Client: The target is a bacterial DUF1858 domain-containing protein: MTREGLIKPEMMVGDVLKEYPAVRGKVKELFGAECLQCRSNRLETILYTSWHKGLDPAQVCRELNAVLKAK

The starting antibody Fv, with each chain numbered sequentially, is: VH: QVQLVQSGAEVKKPGSSVKVSCKASGGSFSNYPINWVRQAPGQGLEWMGGINPRLGIPNYAQKFQGRVTITADKSTSTAYMELSSLRSEDTAVYYCAREDTDDDYGRGAMDVWGQGTTVTVSS VL: QSVLTQPPSASGTPGQRVTISCSGSSSDIGLKDINWYQQLPGTAPKLLIYDNNKRPSGVPDRFSGSKSGTSASLAISGLQSEDEADYYCAAIGLVDNLIVFGGGIKLTVL

Backbone model:
């Protein structure tokens, strides 16, 4: 059974953290601890945040979704 | 001290294309988004798009999607903006500007600006 | 789409305190950090304030920023003739996460 990645680039970081709290550690690793604290960053998409940090949004989503699969 | 130096003024005919360069010196280039902002005569600032040179992935304003191409060359520390199918309303000063990403703050804040490139579109 | 609204002009006299406003929807201003740019005549814009109220190195402390509700403000105390410029607020748009500028405000020093 193929599970499509639940976390997509157009999702806001804050919504992802609320819906999928298990990815909090990976979000901190990829985007930095201050991303977890800044309110304006939580209303930015994974796409924009990745782009701003020089990260590949598709790879970021793969890594976040991998955390969900590793239950 | 980081500086952005842009290519010189251009006069273009309607229907042609223009490619403006933006060379960074005195600092890092590869991890800093370069944004393109234009200003028509007597008008305000308008964001066109940007690129983070690390991956070479551009992000475009919807208004310019399909007409603008933004690229970066890490080996020369130069970003480029090309605007095609020029019209008279594309007459403007075109700026490049760098976002600072060394700290996790100032989202969208452009701390270093090029001097601007005047593009005049007339028949 | 996100819209940041500024009055088209403002004026003051040397030595006065002037406040320049920027307003938007609650989802834009209330939730987003605001940056301010000064554009002197014939020059490129310059970052004046970031993250609502922080000054970059080299910006005098007579420039200050604040945000309350859906309104952001740039205050200039001890107004000087060289403060005559256009001032723009800016933010990352909420819906599209693109950079959005206000329409700009021309400050005249009388």
């Amino acid at each position: 059974m193929t599970r499509e990645g639940l976390i997509k680039p157009e999702m806001m970081v804050g919504d992802v953290l609320k819906e999928y709290p298990a990815v909090r550690g990976k979000v901190k690793e990829l985007f930095g601890a201050e991303c977890l604290q800044c309110r304006s960053n939580r209303l930015e998409t994974i796409l924009y945040t990745s782009w701003h940090k020089g990260l590949d949004p598709a790879q970021v989503c793969r890594e976040l979704n991998a955390v969900l699969k590793a239950k | 001290q980081v500086q952005l130096v842009q290519s010189g003024a251009e006069v273009k005919k309607p229907g042609s294309s223009v490619k403006v360069s933006c060379k960074a010196s005195g600092g890092s280039f590869s991890n800093y988004p370069i944004n393109w902002v234009r200003q028509a005569p007597g008008q305000g600032l308008e964001w066109m798009g940007g690129i983070n040179p690390r991956l070479g992935i551009p992000n475009y304003a919807q208004k310019f999607q399909g007409r603008v191409t933004i690229t970066a060359d890490k080996s020369t520390s130069t970003a480029y903006m090309e605007l095609s199918s020029l019209r008279s309303e594309d007459t403007a000063v075109y700026y490049c500007a760098r976002e600072d990403t060394d700290d996790d703050y100032g989202r969208g804040a452009m701390d270093v600006w090029g001097q601007g490139t005047t593009v005049t579109v007339s028949s | 789409q996100s819209v940041l609204t500024q009055p088209p002009s403002a004026s003051g006299t040397p030595g006065q305190r002037v406040t320049i406003s920027c307003s938007g929807s609650s989802s834009d201003i209330g939730l987003k950090d605001i940056n301010w740019y000064q554009q002197l005549p014939g020059t490129a814009p310059k970052l004046l304030i970031y993250d609502n109220n922080k000054r970059p190195s080299g910006v005098p402390d007579r420039f200050s920023g604040s945000k309350s509700g859906t309104s952001a403000s740039l205050a200039i105390s001890g107004l000087q003739s060289e403060d005559e410029a256009d001032y723009y607020c800016a933010a990352i748009g909420l819906v599209d996460n693109l950079i959005v500028f206000g329409g700009g405000i021309k400050l005249t020093v009388l």

Consultant: All structures and outcomes here are computed predictions, untested by experiment.

Client: Does heavy P33R, in CDR-H1, give the target a stronger partner than the starting design?

Consultant: The starting design has no reliable pose, so the proline's contacts are unknown. The prediction is a weaker partner. The variant cannot be placed either, leaving the loss unexplained.

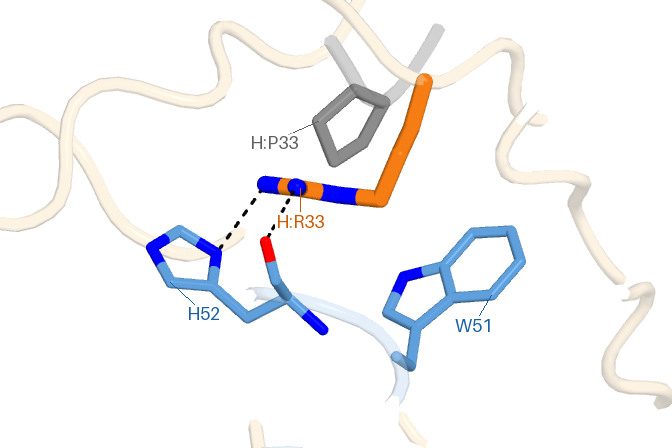
Heavy P33R near target W51 and H52, with the old side chain gray, the new one orange and target residues blue. In every panel, a dashed line is a polar contact in that particular model; some don't hold up in repeat predictions, and the text doesn't count them.

Client: Does heavy R54G, in CDR-H2, push affinity up or down? The arginine's contacts are also unknown.

Consultant: Neither direction, the predictions suggest. Removing this long, charged side chain leaves the pose unresolved.

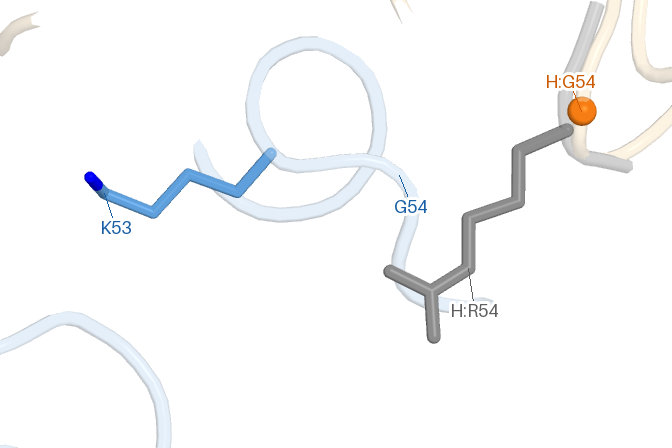
Heavy R54G near target K53 and G54.

Client: Is the interaction likely to be reinforced by light D33Y, at a CDR-L1 position with no established contacts?

Consultant: No, it is predicted to stay as is. Trading the acid for an aromatic ring yields no dependable pose.

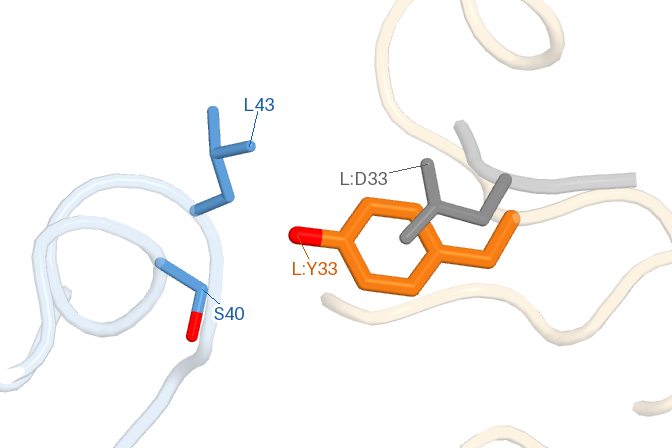
Light D33Y near target S40 and L43, with the old binder laid onto the new pose.

Client: Could you check whether heavy G50Y with light K32N/N97Q makes a stronger partner? These sit in CDR-H2, L1 and L3, contacts unknown.

Consultant: A weaker one is predicted. With three mutations and no trustworthy pose, I cannot assign a cause.

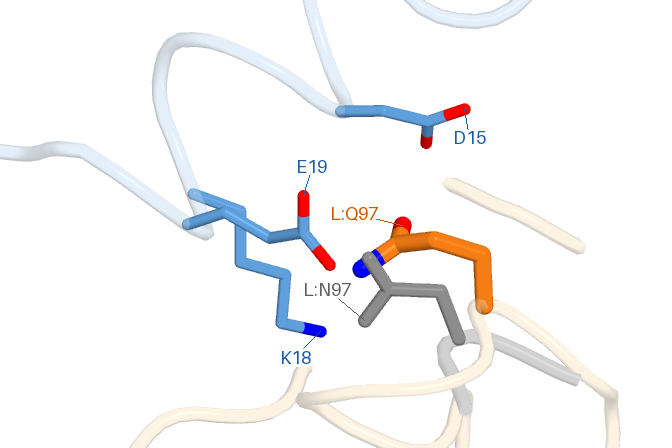
Light N97Q near target D15, K18 and E19, with the old binder laid onto the new pose.

Client: Which way does heavy P33L/N52D/E99H push affinity? It changes one residue in each heavy CDR, none with known contacts.

Consultant: Down, as modelled. The placement remains too uncertain to say why, and the starting design is still the current lead.

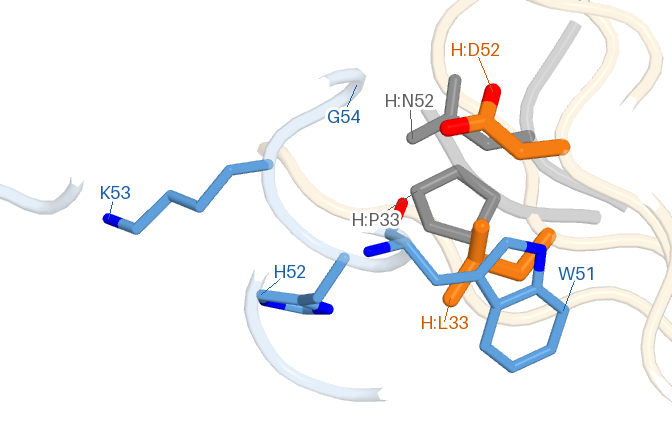
Heavy P33L/N52D near target W51, H52, K53 and G54.

Client: Is heavy P33I, replacing that same proline alone, likely to reinforce the interaction?

Consultant: Yes, reinforcement is predicted, and this becomes the current lead. A credible pose emerges, with heavy I33 against target W51 and H52. Its branched hydrophobic side chain probably fits those rings better than proline or arginine. Leucine came with other mutations, so its own merit is unclear.

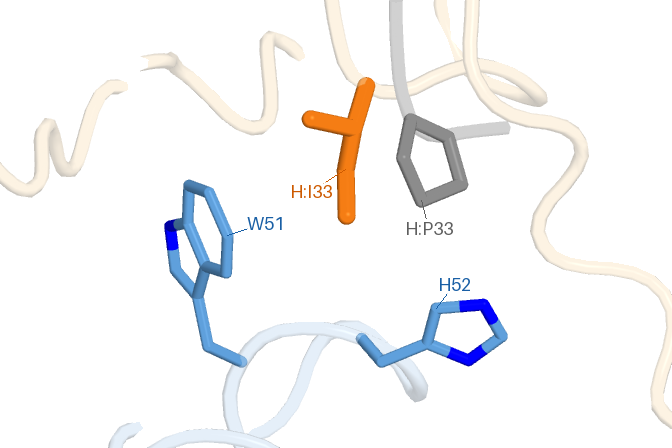
Heavy P33I near target W51 and H52.

Client: Heavy R54 now grazes target K53 and G54. Does heavy R54L make a stronger partner?

Consultant: No, an equivalent one is predicted, so arginine stays. Leucine rests against target G54. Hydrogen bonds form to the backbone of target H52 and T45, but two to target Y48 disappear, so gains and losses may cancel.

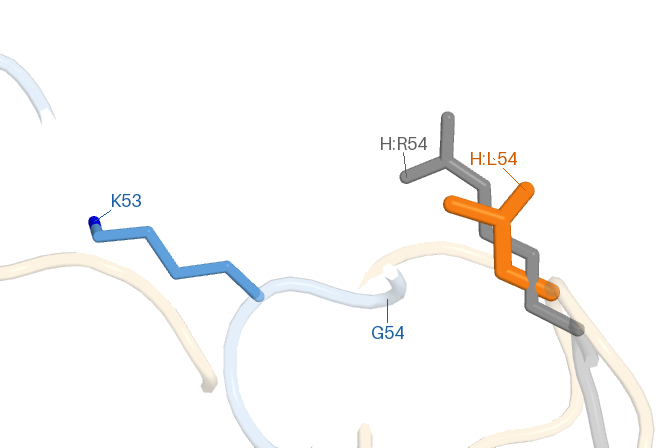
Heavy R54L near target K53 and G54.

Client: I'd welcome your opinion on whether heavy D100Y/T101Y moves affinity up or down. In CDR-H3, D100 skims target H52 and T101 packs against it.

Consultant: Down, by prediction. The tyrosines make much the same contacts, while heavy R107 loses hydrogen bonds to target N41 and H52. The added bulk may unsettle the loop.

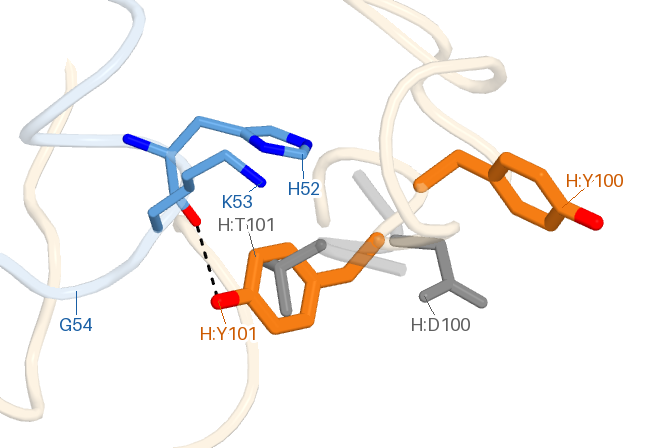
Heavy D100Y/T101Y near target H52, K53 and G54.

Client: Heavy E99 hydrogen-bonds to target Y48, and light L31 lies against target L43. Would heavy E99D with light L31N reinforce the interaction?

Consultant: No, they are expected to undermine it. Light N31 keeps its contact, but heavy D99 bonds to target H52 instead, and heavy D103 loses a salt bridge to target K53. Aspartate may be too short to reach the tyrosine, though neither mutation is isolated.

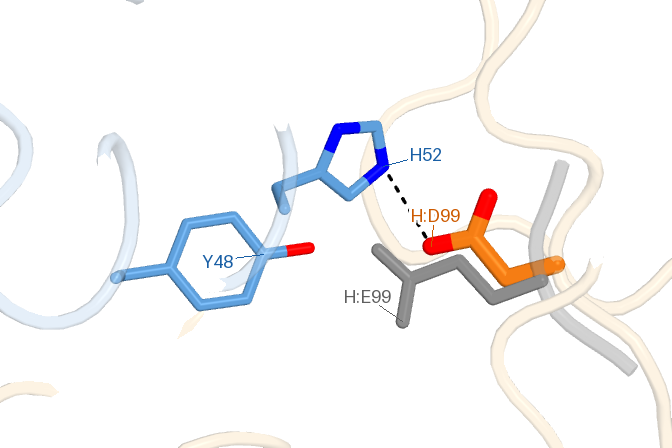
Heavy E99D near target Y48 and H52.

Client: Heavy N52 packs against target W51 and hydrogen-bonds to its backbone. Does heavy N52D alone give a stronger partner?

Consultant: No, a far weaker one is predicted, and the pose becomes unreliable. Asparagine can donate a hydrogen bond to a backbone carbonyl and aspartate cannot, which probably removes an anchor.

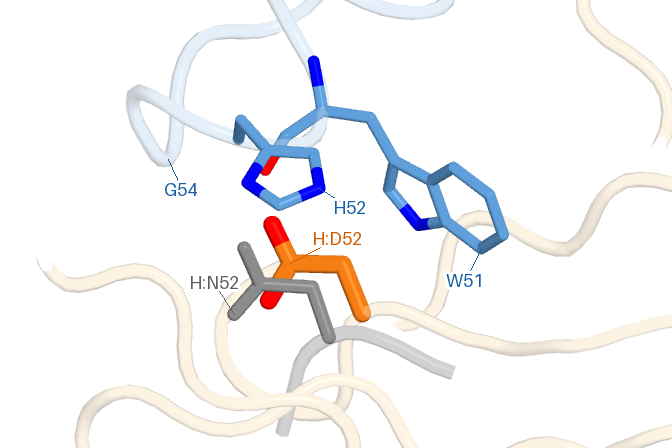
Heavy N52D near target W51, H52 and G54.

Client: Does light D28R/I92V raise or lower affinity? D28, in CDR-L1, has no consistent contact, while I92, in CDR-L3, leans on target Y48.

Consultant: It raises predicted affinity, and both mutations join the current lead. Light V92 keeps that contact and light R28 just brushes target M12. Such small contact changes do not explain the gain or show which mutation matters.

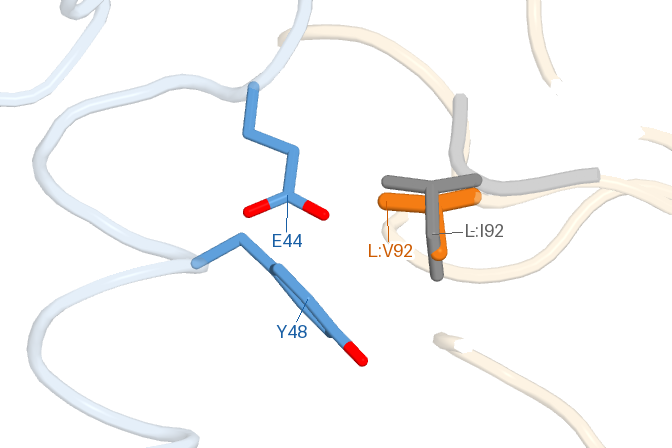
Light I92V near target E44 and Y48.

Client: Is heavy L55G/N59I/R107H likely to reinforce the interaction? In CDR-H2, L55 contacts target W51, G54 and L55, and N59 contacts target W51. In CDR-H3, R107 lies against target Y48 and H52 and salt-bridges target E44, but sits near the positive target K53.

Consultant: Yes, reinforcement is predicted, and all three carry forward. Heavy G55 retains little contact, heavy I59 rests on target W51, and heavy H107 meets target Y48 and hydrogen-bonds to target N41. Light K32 now pairs with target E44. Reduced repulsion and more hydrophobic packing may both help, but the credit cannot be divided.

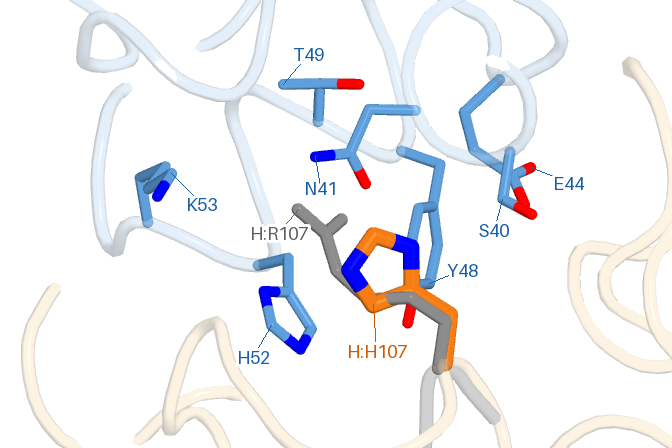
Heavy R107H near target N41, E44, Y48, H52 and K53.

Client: Could heavy N52Q/H107R with light R28D make a stronger partner? Heavy N52 bonds to the backbone of target W51 and H52, and heavy H107 to target N41. Light R28 now packs against target M12 and salt-bridges target D15.

Consultant: No, a far weaker one is predicted. Heavy Q52 keeps only the bond to target H52, light D28 loses contact, and heavy R107 replaces light K32 as the salt-bridge partner of target E44. Several lost polar links probably add up.

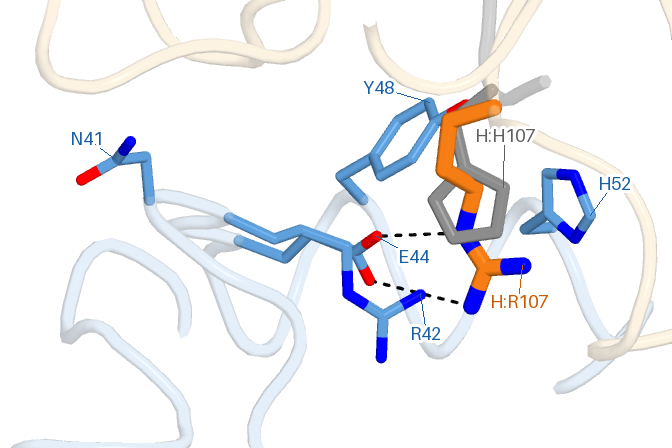
Heavy H107R near target N41, E44, Y48 and H52.

Client: Does heavy I33P/H107R with light V92P send affinity up or down? In order, the existing residues touch target W51 and H52, N41 and Y48, and E44 and Y48.

Consultant: Sharply down, as computed. Heavy P33 misses target H52, although heavy R107 still bonds to target N41 and light P92 keeps its contacts. Losing the isoleucine plausibly contributes, given its earlier benefit alone.

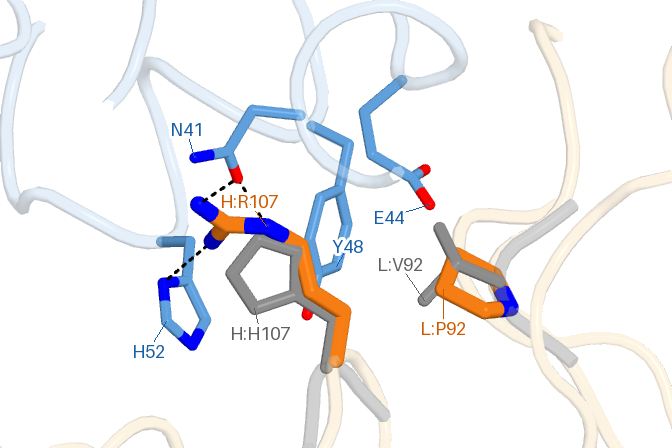
Heavy H107R and light V92P near target N41, E44, Y48 and H52.

Client: Would heavy D103S with light V92P reinforce the interaction? Heavy D103 pairs with target K53 but lies near the negative target E34, and the valine contacts target E44 and Y48.

Consultant: No, they are predicted to undermine it. Heavy S103 makes no lasting contact, light P92 leaves target Y48, and light D33 loses its hydrogen bond to target S40. These losses seem to outweigh any relief from repulsion.

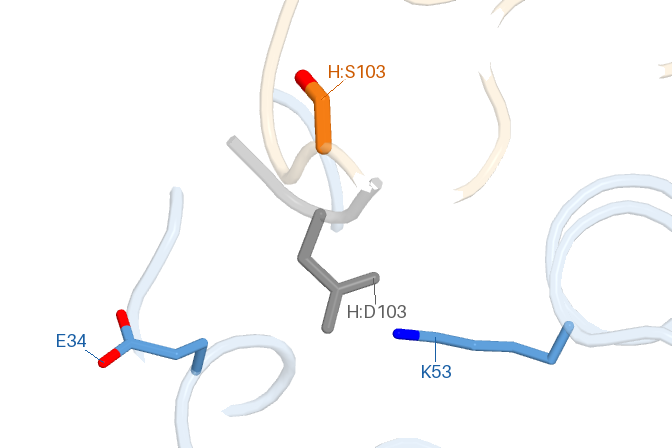
Heavy D103S near target E34 and K53.

Client: Does heavy H107V with light R28W give a stronger partner? The histidine engages target N41 and Y48, and the arginine target M12 and D15.

Consultant: No, a weaker one is expected. Heavy V107 sits against target E44 and Y48, while light W28 finds no stable contact. Giving up a hydrogen bond and a salt bridge probably costs more than the new packing returns.

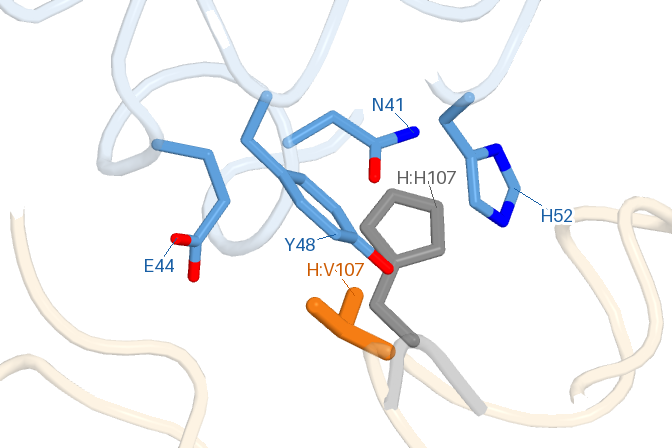
Heavy H107V near target N41, E44, Y48 and H52.

Client: Which direction does heavy P58L/H107F take affinity? P58, in CDR-H2, only grazes target W51, and H107 has those same partners, target N41 and Y48.

Consultant: Far down, in the predictions. Heavy L58 remains marginal, while heavy F107 contacts target S40, E44, Y48 and H52 but cannot hydrogen-bond to target N41. A ring alone may not suffice, or losing proline may alter CDR-H2.

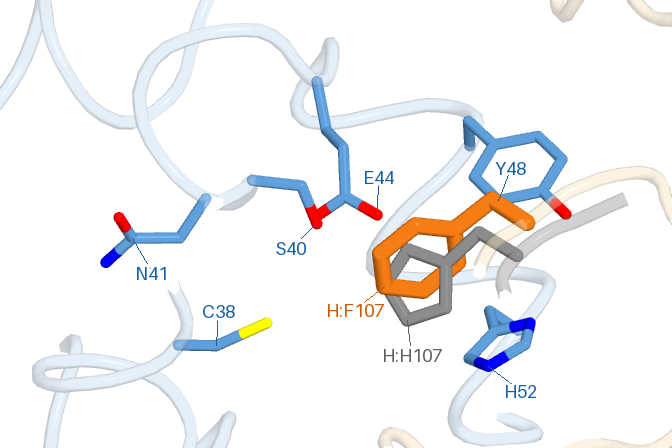
Heavy H107F near target S40, N41, E44, Y48 and H52.

Client: Is the interaction likely to be reinforced by heavy I51Y? This CDR-H2 isoleucine hardly reaches target W51.

Consultant: No, it is predicted to be severely undermined. Tyrosine adds no contact, and light D33 loses its bond to target S40. That scarcely explains so large a drop, though the bigger ring may disturb the antibody's own packing.

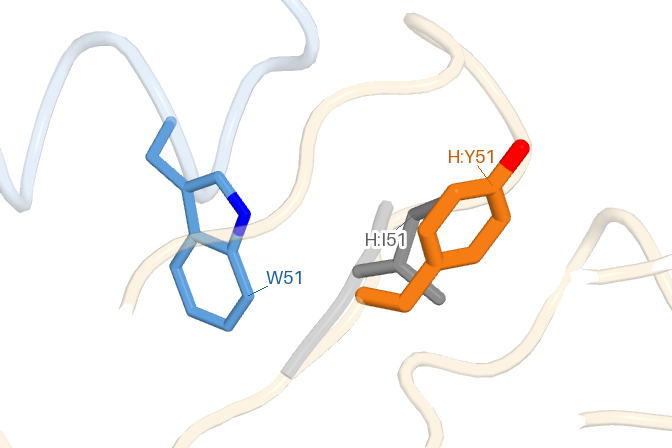
Heavy I51Y near target W51.

Client: Which design is best overall?

Consultant: The one carrying heavy P33I/L55G/N59I/R107H and light D28R/I92V. It is predicted to bind far better than the start, with moderate confidence in its interface. Its sequence is: VH: QVQLVQSGAEVKKPGSSVKVSCKASGGSFSNYIINWVRQAPGQGLEWMGGINPRGGIPIYAQKFQGRVTITADKSTSTAYMELSSLRSEDTAVYYCAREDTDDDYGHGAMDVWGQGTTVTVSS VL: QSVLTQPPSASGTPGQRVTISCSGSSSRIGLKDINWYQQLPGTAPKLLIYDNNKRPSGVPDRFSGSKSGTSASLAISGLQSEDEADYYCAAVGLVDNLIVFGGGIKLTVL

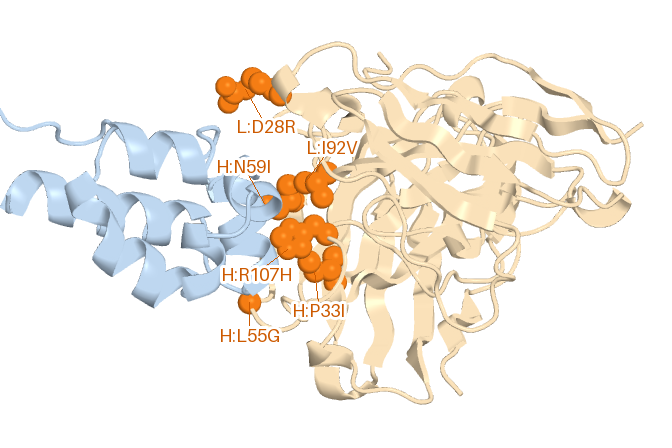
The final complex, with the target pale blue, the binder pale orange and side chains that differ from the start as orange spheres.

Client: What does this target want from a binder?

Consultant: The predictions favor hydrophobic side chains around target W51, supplied by heavy I33, I57 and I59 and light L98, plus a short hydrogen-bond donor, heavy N52, for the nearby target backbone. Heavy I33 and N52 have the clearest support, from single mutations.

At target Y48, they favor hydrogen bonds from heavy E99 and the heavy G108 backbone, with packing from light V92 and heavy H107, whose polar ring also bonds to target N41. Complementary charges complete the interface: light R28, K32 and D33 pair with target D15, E44 and R39 respectively, and heavy D103 with target K53.

Heavy position 54 tolerates both glycine and leucine. The predictions argue against proline or arginine at heavy 33, aspartate at heavy 52 and tyrosine at heavy 51. Less certainly, since those mutations came in groups, they disfavor bulky rings at heavy 100 and 101 and trading polar links for hydrophobic contact.